# Varying an antibody Fv against a Bacillaceae HMA domain

The target was an HMA domain-containing protein from Bacillaceae: MNEITVSVAGMKGEDCIQRIESALLSLNGIERALADLKEETVTIVYDEEAVEVSAIMQTIEEAGYQPA

The starting binder was an antibody Fv: VH: EVQLVQSGAEVKKPGASVKVSCKASGYIFLYHLIHWVRQAPGQGLEWIGGIYPLRGSTYYRRKFQGRVTMTADTSTSTVYMELSSLRSEDTAVYYCARTHAHSGEIAYWGQGTLVTVSS VL: DVQVTQSPSSLSASVGDRVTITCRSSESLLAYGGKNFLSWYLHKPGKAPQLLIYEASNRASGVPDRFSGSGSGTDFTLTISSLQPEDFATYYCQQYDDDPHTFGQGTKVEIK

Structure prediction before any mutation:
């Protein structure tokens, strides 16, 4: 298990927390996803054998948010 | 199948409180926001606020701040909305509603609960 | 707060008519990747609202082809290409980009 924290632009309101976390938790290999609206970050705990960081970033983009 | 089943109609006097329940089934309760929306007779839809059960966080439209409280009971998959200091203008059908996980729009609605406030 | 305003407030139409309803947002609803956080609902007395369109232009599951949404940023349109008897209802836009989420005041579509 690895942990990364990603800066994410465009997060507003409680709905963006649910959108990002739900999208990530649907991806195989994600253990935990925690969006922080105030810090504009998402912390992801994932199985590095099951999922690539590029897939994590793409999932955030597809939810409508810009990872940094 | 996602289902939201609300408690029955209520009749209240001005100054009282009402607590409406919304029992959820067919999905992972913790992962989805529940919104509350009302419609007074002859009026449009009005968003009241929402609760995210996973975080226990609540957020309310400013006009209801101080009068509304939303809670979640994860053991029964039930959300509650309590509105206090009722006035006749609070007469409305109250809906609980759930968003679609990825796209975020409200996609599932409860059947509605009529709350009547009369003297 | 982000405000959304519909036009018109009401209209009269006949079965088969093309109907256009507009929604204007006080702030842009355009997000990353070209997504607009605007939805359209149909509401009839005694029933729960029904989702028609999400992300400004995506038709919800089971919604007939005659319903379409368009627009981006601050200006959005719901179009009913050929009005059917079951389409006489009140229509609402909603922004879901930022808290508080807000509905337009509604557009009542009535039989002429």
């Amino acid at each position: 298990m690895n942990e990364i924290t990603v800066s994410v632009a465009g997060m507003k309101g409680e709905d963006c927390i649910q959108r990002i976390e739900s999208a990530l938790l649907s991806l195989n290999g994600i253990e935990r996803a925690l969006a922080d609206l105030k810090e504009e970050t998402v912390t992801i705990v994932y199985d590095e054998e099951a999922v690539e960081v590029s897939a994590i970033m793409q999932t955030i983009e597809e939810a409508g948010y810009q990872p940094a | 199948e996602v289902q939201l089943v609300q408690s029955g109609a209520e009749v209240k006097k001005p100054g009282a409180s009402v607590k409406v329940s919304c029992k959820a089934s067919g999905y992972i309760f913790l992962y989805h926001l529940i919104h509350w929306v009302r419609q007074a007779p002859g009026q449009g839809l009005e968003w009241i606020g929402g609760i995210y059960p996973l975080r226990g966080s609540t957020y309310y439209r400013r006009k209801f701040q101080g009068r509304v409280t939303m809670t979640a009971d994860t053991s029964t998959s039930t959300v509650y909305m309590e509105l206090s200091s009722l006035r006749s203008e609070d007469t409305a059908v109250y809906y609980c509603a759930r968003t679609h996980a990825h796209s975020g729009e409200i996609a599932y609605w409860g059947q509605g609960t009529l709350v009547t406030v009369s003297s | 707060d982000v405000q959304v305003t519909q036009s018109p407030s009401s209209l009269s139409a006949s079965v088969g008519d093309r109907v256009t309803i507009t929604c204007r947002s006080s702030e842009s609803l355009l997000a990353y990747g070209g997504k607009n956080f605007l939805s359209w609902y149909l509401h009839k007395p005694g029933k729960a609202p029904q989702l028609l369109i999400y992300e400004a232009s995506n038709r919800a599951s089971g919604v007939p082809d005659r319903f379409s949404g368009s627009g981006s940023g601050t200006d959005f349109t719901l179009t009913i290409s050929s009005l059917q008897p079951e389409d006489f209802a009140t229509y609402y836009c909603q922004q879901y980009d930022d808290d508080p989420h807000t509905f337009g005041q509604g557009t009542k579509v009535e039989i002429k």

The site centred on a target helix running from about E14 to S26, flanked by a strand carrying A35 and by a second helix and loop spanning T59 to Q66. It was rich in acidic residues, including E14, D15, E21, E61 and E62.

Binder residues are labelled VH or VL, target residues carry no chain label, and numbering is sequential along each chain. None of these binders was made or assayed, so every structure and binding effect is a prediction. Each mutant was compared with its parent, the best design up to that point.

## VL Y32F

The predicted binding outlook for VL Y32F was neutral. In CDR-L1, the tyrosine lay against E61, G64, Y65 and Q66, with a hydrogen bond between its backbone and that of G64. Phenylalanine kept all of this, suggesting that the hydroxyl added little. The parent was retained.

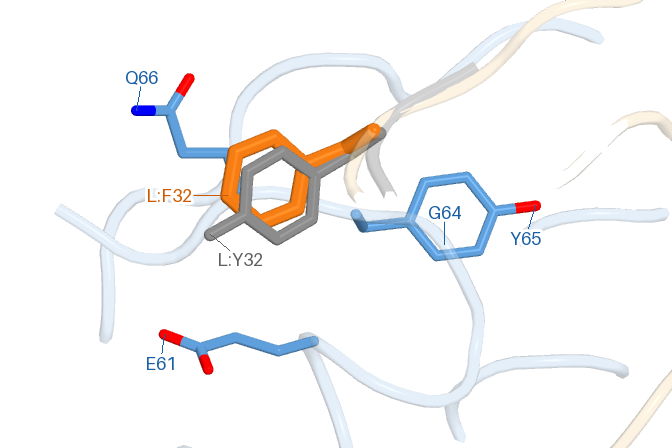
VL Y32F is shown near E61, G64, Y65 and Q66, with the old side chain gray, the new one orange and the target's residues blue. Dashes in these pictures mark polar contacts in a single prediction; only those that persist from model to model count as bonds in the text.

## VH A101L

When introduced into the parent, VH A101L had essentially no effect on predicted binding. This CDR-H3 alanine grazed R19 and S22, whereas leucine rested against S22. The added bulk apparently brought no net benefit, and alanine stayed.

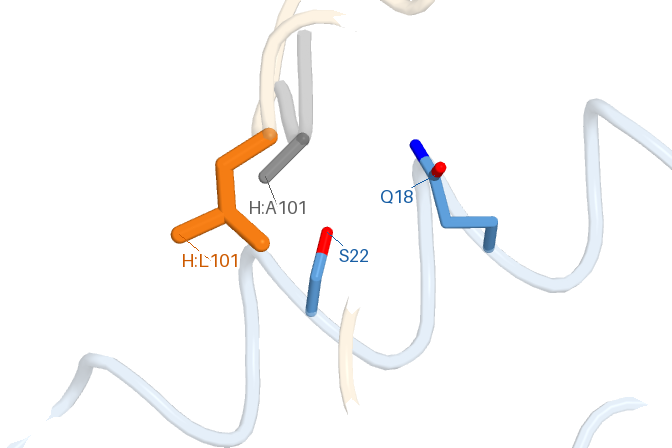
VH A101L is shown with the target's Q18 and S22.

## VH L33F and VH H102V

Per the model, VH L33F with VH H102V probably boosted affinity. In CDR-H1, phenylalanine sat against Q18, as leucine had. In CDR-H3, valine kept the histidine's contact with A23 and also reached E62.

A flat ring may cover the glutamine better, and a compact hydrophobic side chain may fit well between the helices, though neither change was tried alone. This mutant became the parent.

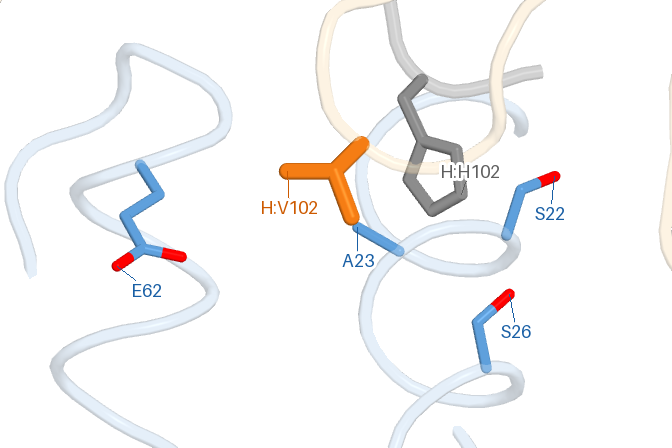
VH H102V is shown with the target's S22, A23, S26 and E62.

## VH Y31W and VH R55V

Relative to the parent, VH Y31W with VH R55V made a poorer predicted binder. In CDR-H2, arginine had lain along I17, formed a salt bridge with E21 and hydrogen-bonded to the A35 backbone. Valine made no lasting contact. In CDR-H1, tyrosine had touched L25 and bonded through its backbone to S22, while tryptophan only brushed Q18 and S22.

Neighbouring contacts shifted too, with VH F33 reaching E14 and VH V102 leaving E62. Either change could have contributed to the loss, and both were dropped.

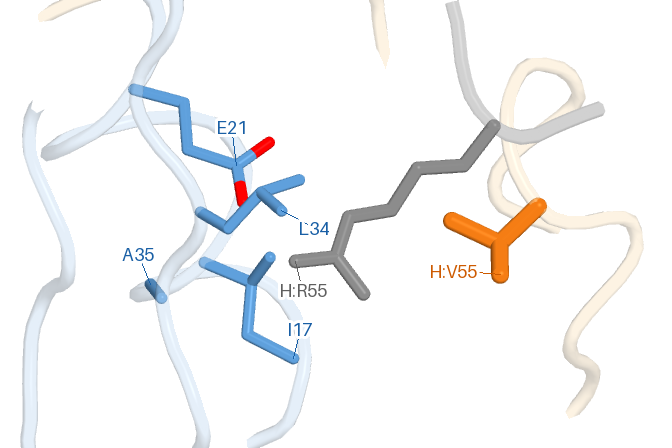
VH R55V is shown with the target's I17, E21, L34 and A35.

## VL F37E and VL Y96W

For VL F37E with VL Y96W, the computed outlook was negative. Both positions faced R19. In CDR-L1, glutamate replaced the phenylalanine's packing with a salt bridge. In CDR-L3, tryptophan leaned on R19 but lacked the backbone hydrogen bond that tyrosine had made.

VL K35 and VL D99 also picked up contacts, so the contacts alone did not explain the decline. Perhaps the salt bridge failed to repay the cost of stripping water from the charges. The parent stood.

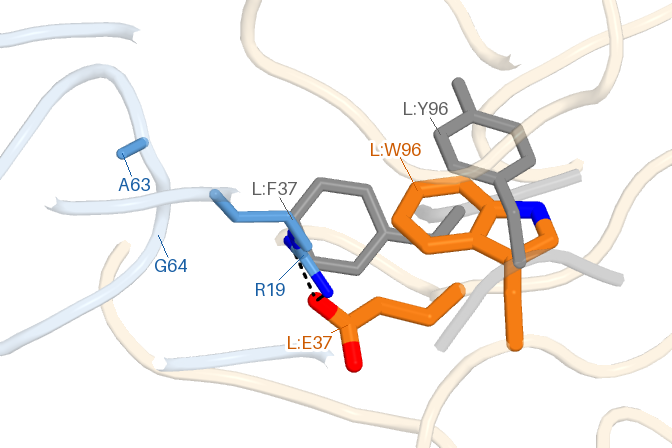
VL F37E and VL Y96W are shown with the target's R19, A63 and G64.

## VL Y32G and VL Y96S

Introduced together, VL Y32G and VL Y96S severely impaired predicted binding. In the parent, VL Y32 covered E61 and the loop from G64 to Q66, and the VL Y96 backbone bonded to R19. The mutant could not be placed reliably on the target, leaving its contacts unknown. Losing both rings may have removed contact surface and loosened the binder's loops. Neither change was kept.

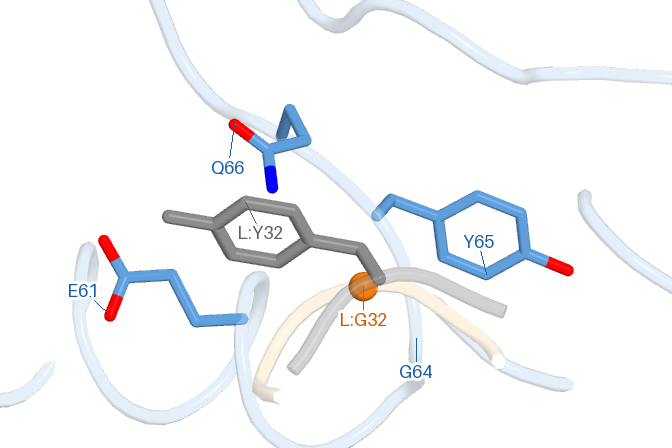
VL Y32G is shown with the target's E61, G64, Y65 and Q66.

## VH T99N and VL H101A

According to the model, VH T99N with VL H101A probably raised affinity. The CDR-H3 threonine had no persistent contact in the parent, and asparagine only skimmed Q18. In CDR-L3, alanine gave up the histidine's packing and hydrogen bond with D15.

Those local contacts did not account for the gain. However, a backbone-to-backbone hydrogen bond appeared between VH A101 and A23, so CDR-H3 may have settled more favorably. Both changes were carried forward.

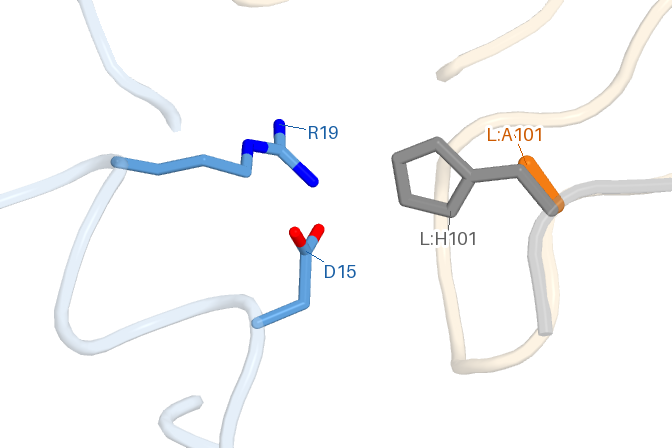
VL H101A is shown with the target's D15 and R19.

## VL D99L

Compared with the parent, VL D99L made a far better predicted binder. The CDR-L3 aspartate had pressed against D15, placing negative charges side by side. Leucine kept the contact without the charge. Relief of repulsion was the likely explanation, perhaps helped by leucine's larger nonpolar surface. This mutant became the parent.

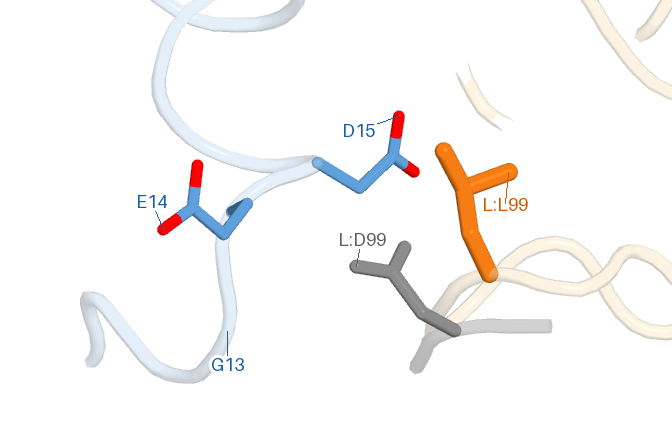
VL D99L is shown with the target's G13, E14 and D15.

## VH V102D

The modelled outlook for VH V102D was negative. Valine had nestled against A23 and E62, whereas aspartate made only glancing contact with A23, E62 and A63. The neighbouring backbone bond from VH A101 to A23 also vanished. A carboxylate near E62 was plausibly repelled, unsettling the loop. Valine stayed.

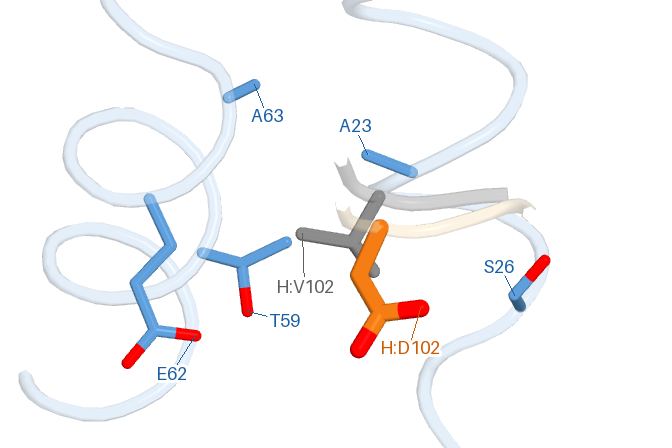
VH V102D is shown with the target's A23, S26, T59, E62 and A63.

## VL K35R and VL L99Y

When placed in the parent, VL K35R and VL L99Y weakened predicted binding. In CDR-L1, arginine kept the lysine's contact with E62 and added hydrogen bonds to the E61 and E62 backbones. Tyrosine remained against D15 and bonded to Q18.

Meanwhile, VL D98 ended up close to D15. That pairing of like charges, or the extra bulk, may have outweighed the new hydrogen bonds. Both changes were left behind.

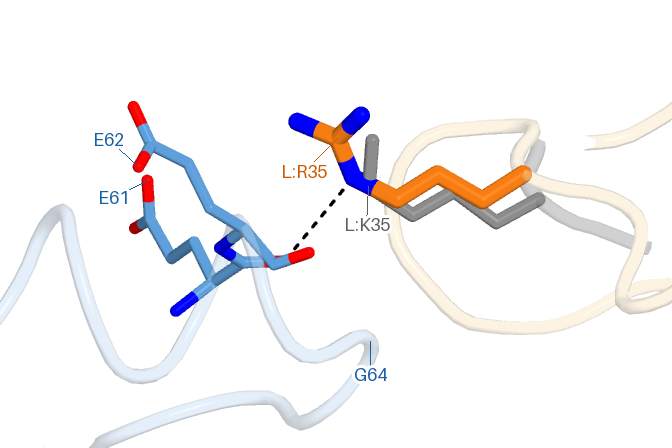
VL K35R is shown with the target's E61, E62 and G64.

## VH R55Y

Per the model, VH R55Y probably lowered affinity. Tyrosine touched E21 and hydrogen-bonded to it, but the arginine's salt bridge, its contact with I17 and its bond to the A35 backbone were gone. In line with the earlier valine mutant, this suggested that the position needed both reach and positive charge. Arginine was retained.

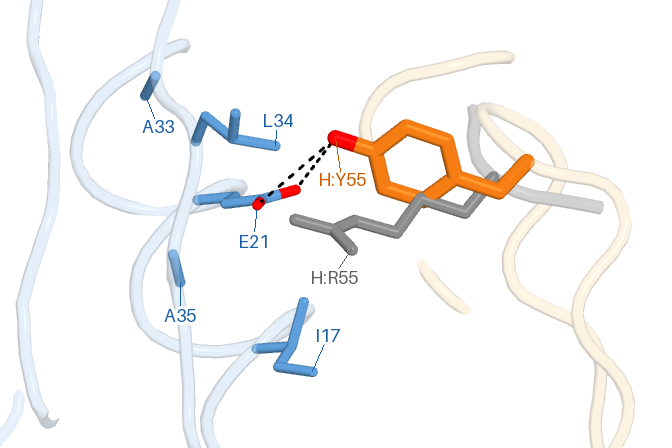
VH R55Y is shown with the target's I17, E21, A33, L34 and A35.

## VH F33Y and VH A101F

Relative to the parent, VH F33Y with VH A101F gave a weaker binder in the predictions. Tyrosine stayed against Q18, while the new CDR-H3 phenylalanine kept the backbone bond to A23 and reached S26. Elsewhere, VH Y59 lost touch with E14, and VH V102 with A23. The larger side chains may have displaced existing contacts, and neither was adopted.

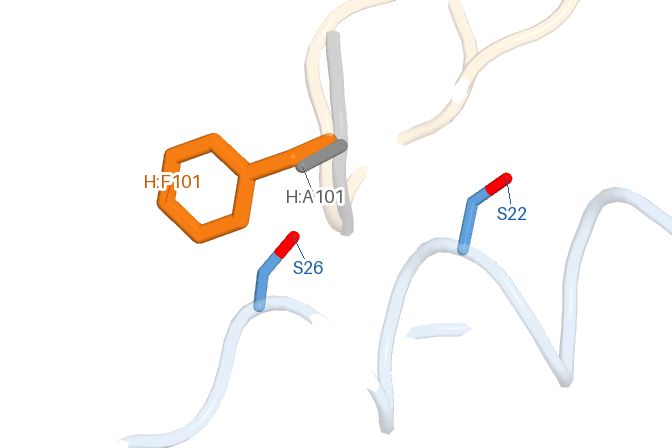
VH A101F is shown with the target's S22 and S26.

## VH F33L and VH Y52K

The predicted outlook for VH F33L with VH Y52K was strongly negative. Leucine, like phenylalanine, met Q18. The CDR-H2 tyrosine had spanned Q18 and E21 and hydrogen-bonded to E21. Lysine stayed on Q18 but left E21, bonding instead to S22 and the Q18 backbone.

VH R55 also lost its hold on I17 and A35, and VH V102 slipped off A23. The rings may have helped organize this region, although their roles were not separated. The parent was unchanged.

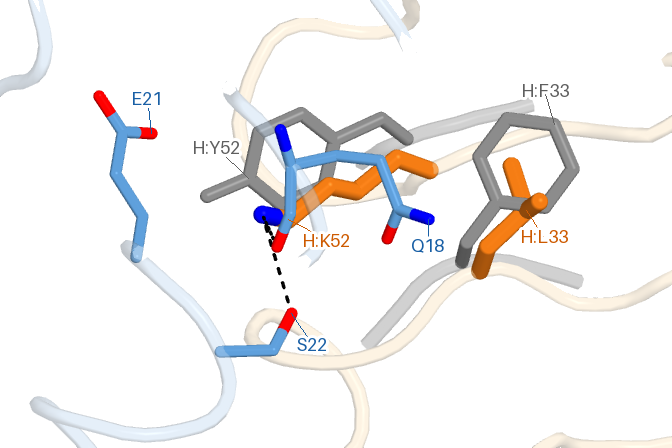
VH Y52K and VH F33L are shown with the target's Q18, E21 and S22.

## VH Y31R and VL L99N

Introduced as a pair, VH Y31R and VL L99N impaired modelled binding. Arginine preserved the tyrosine's contacts with S22 and L25 and added a hydrogen bond to the L25 backbone. Asparagine stayed against D15 and bonded to it through its own backbone.

The contacts offered no clear explanation, though burying more polar side chains may have carried a cost. Neither change was kept.

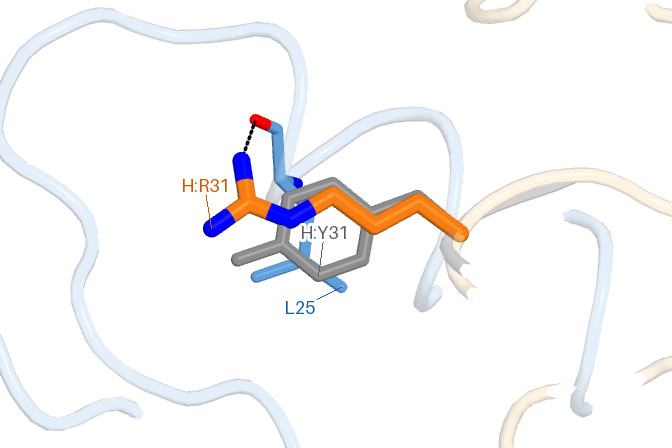
VH Y31R is shown with the target's L25.

## VH F33I and VH Y59F

The model indicated that VH F33I with VH Y59F probably reduced affinity. Isoleucine lost the ring's contact with Q18, while phenylalanine in CDR-H2 met E14 as tyrosine had. VH Y52 also stopped resting against E21, and VL D98 drew near D15. Poorer packing around Q18 was a plausible cause, but the missing hydroxyl could not be ruled out. The parent was retained.

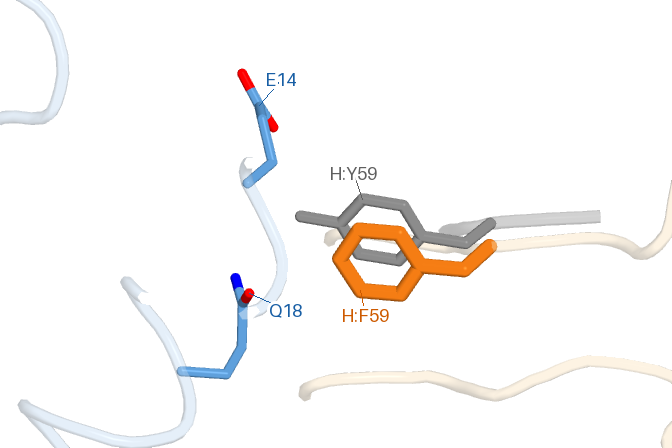
VH Y59F is shown with the target's E14 and Q18.

## The final design

The best design carried VH L33F, VH T99N, VH H102V, VL D99L and VL H101A. It was predicted to bind far better than the start, and its interface was modelled with confidence.

Its sequence was: VH: EVQLVQSGAEVKKPGASVKVSCKASGYIFLYHFIHWVRQAPGQGLEWIGGIYPLRGSTYYRRKFQGRVTMTADTSTSTVYMELSSLRSEDTAVYYCARNHAVSGEIAYWGQGTLVTVSS VL: DVQVTQSPSSLSASVGDRVTITCRSSESLLAYGGKNFLSWYLHKPGKAPQLLIYEASNRASGVPDRFSGSGSGTDFTLTISSLQPEDFATYYCQQYDDLPATFGQGTKVEIK

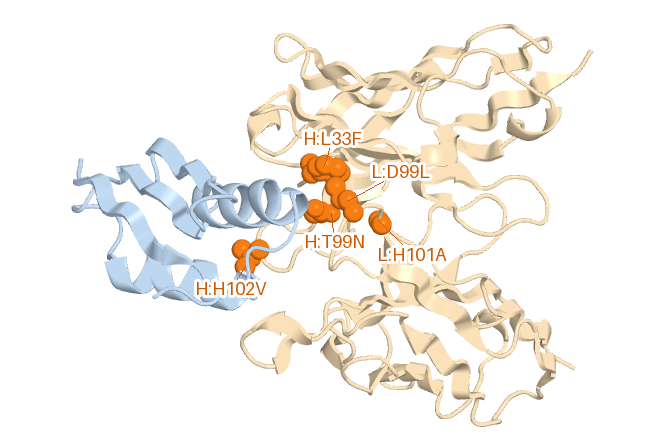
The whole final complex is shown with the target pale blue, the binder pale orange and the side chains that differ from the start as orange spheres.

## What this target wants from a binder

Along the central helix, the predictions favored aromatic side chains: VH F33 and VH Y52 around Q18 and E21, with VH Y31 at L25 and VH Y59 at E14. These preferences came from paired changes, so each was less certain individually. Single changes gave firmer support to a long, positive VH R55 at E21, a compact hydrophobic VH V102 between A23 and E62, and an uncharged VL L99 against D15.

Near G64, either tyrosine or phenylalanine served at VL 32. VH A101 and VL Y96 contributed backbone hydrogen bonds, and no mutant that enlarged them improved on its parent. VH N99 and VL A101 were favored as a pair despite little direct contact.

The predictions argued against acidic side chains beside D15 or E62, against stripping rings from the interface, and against assuming that extra hydrogen bonds or bulk would tighten binding.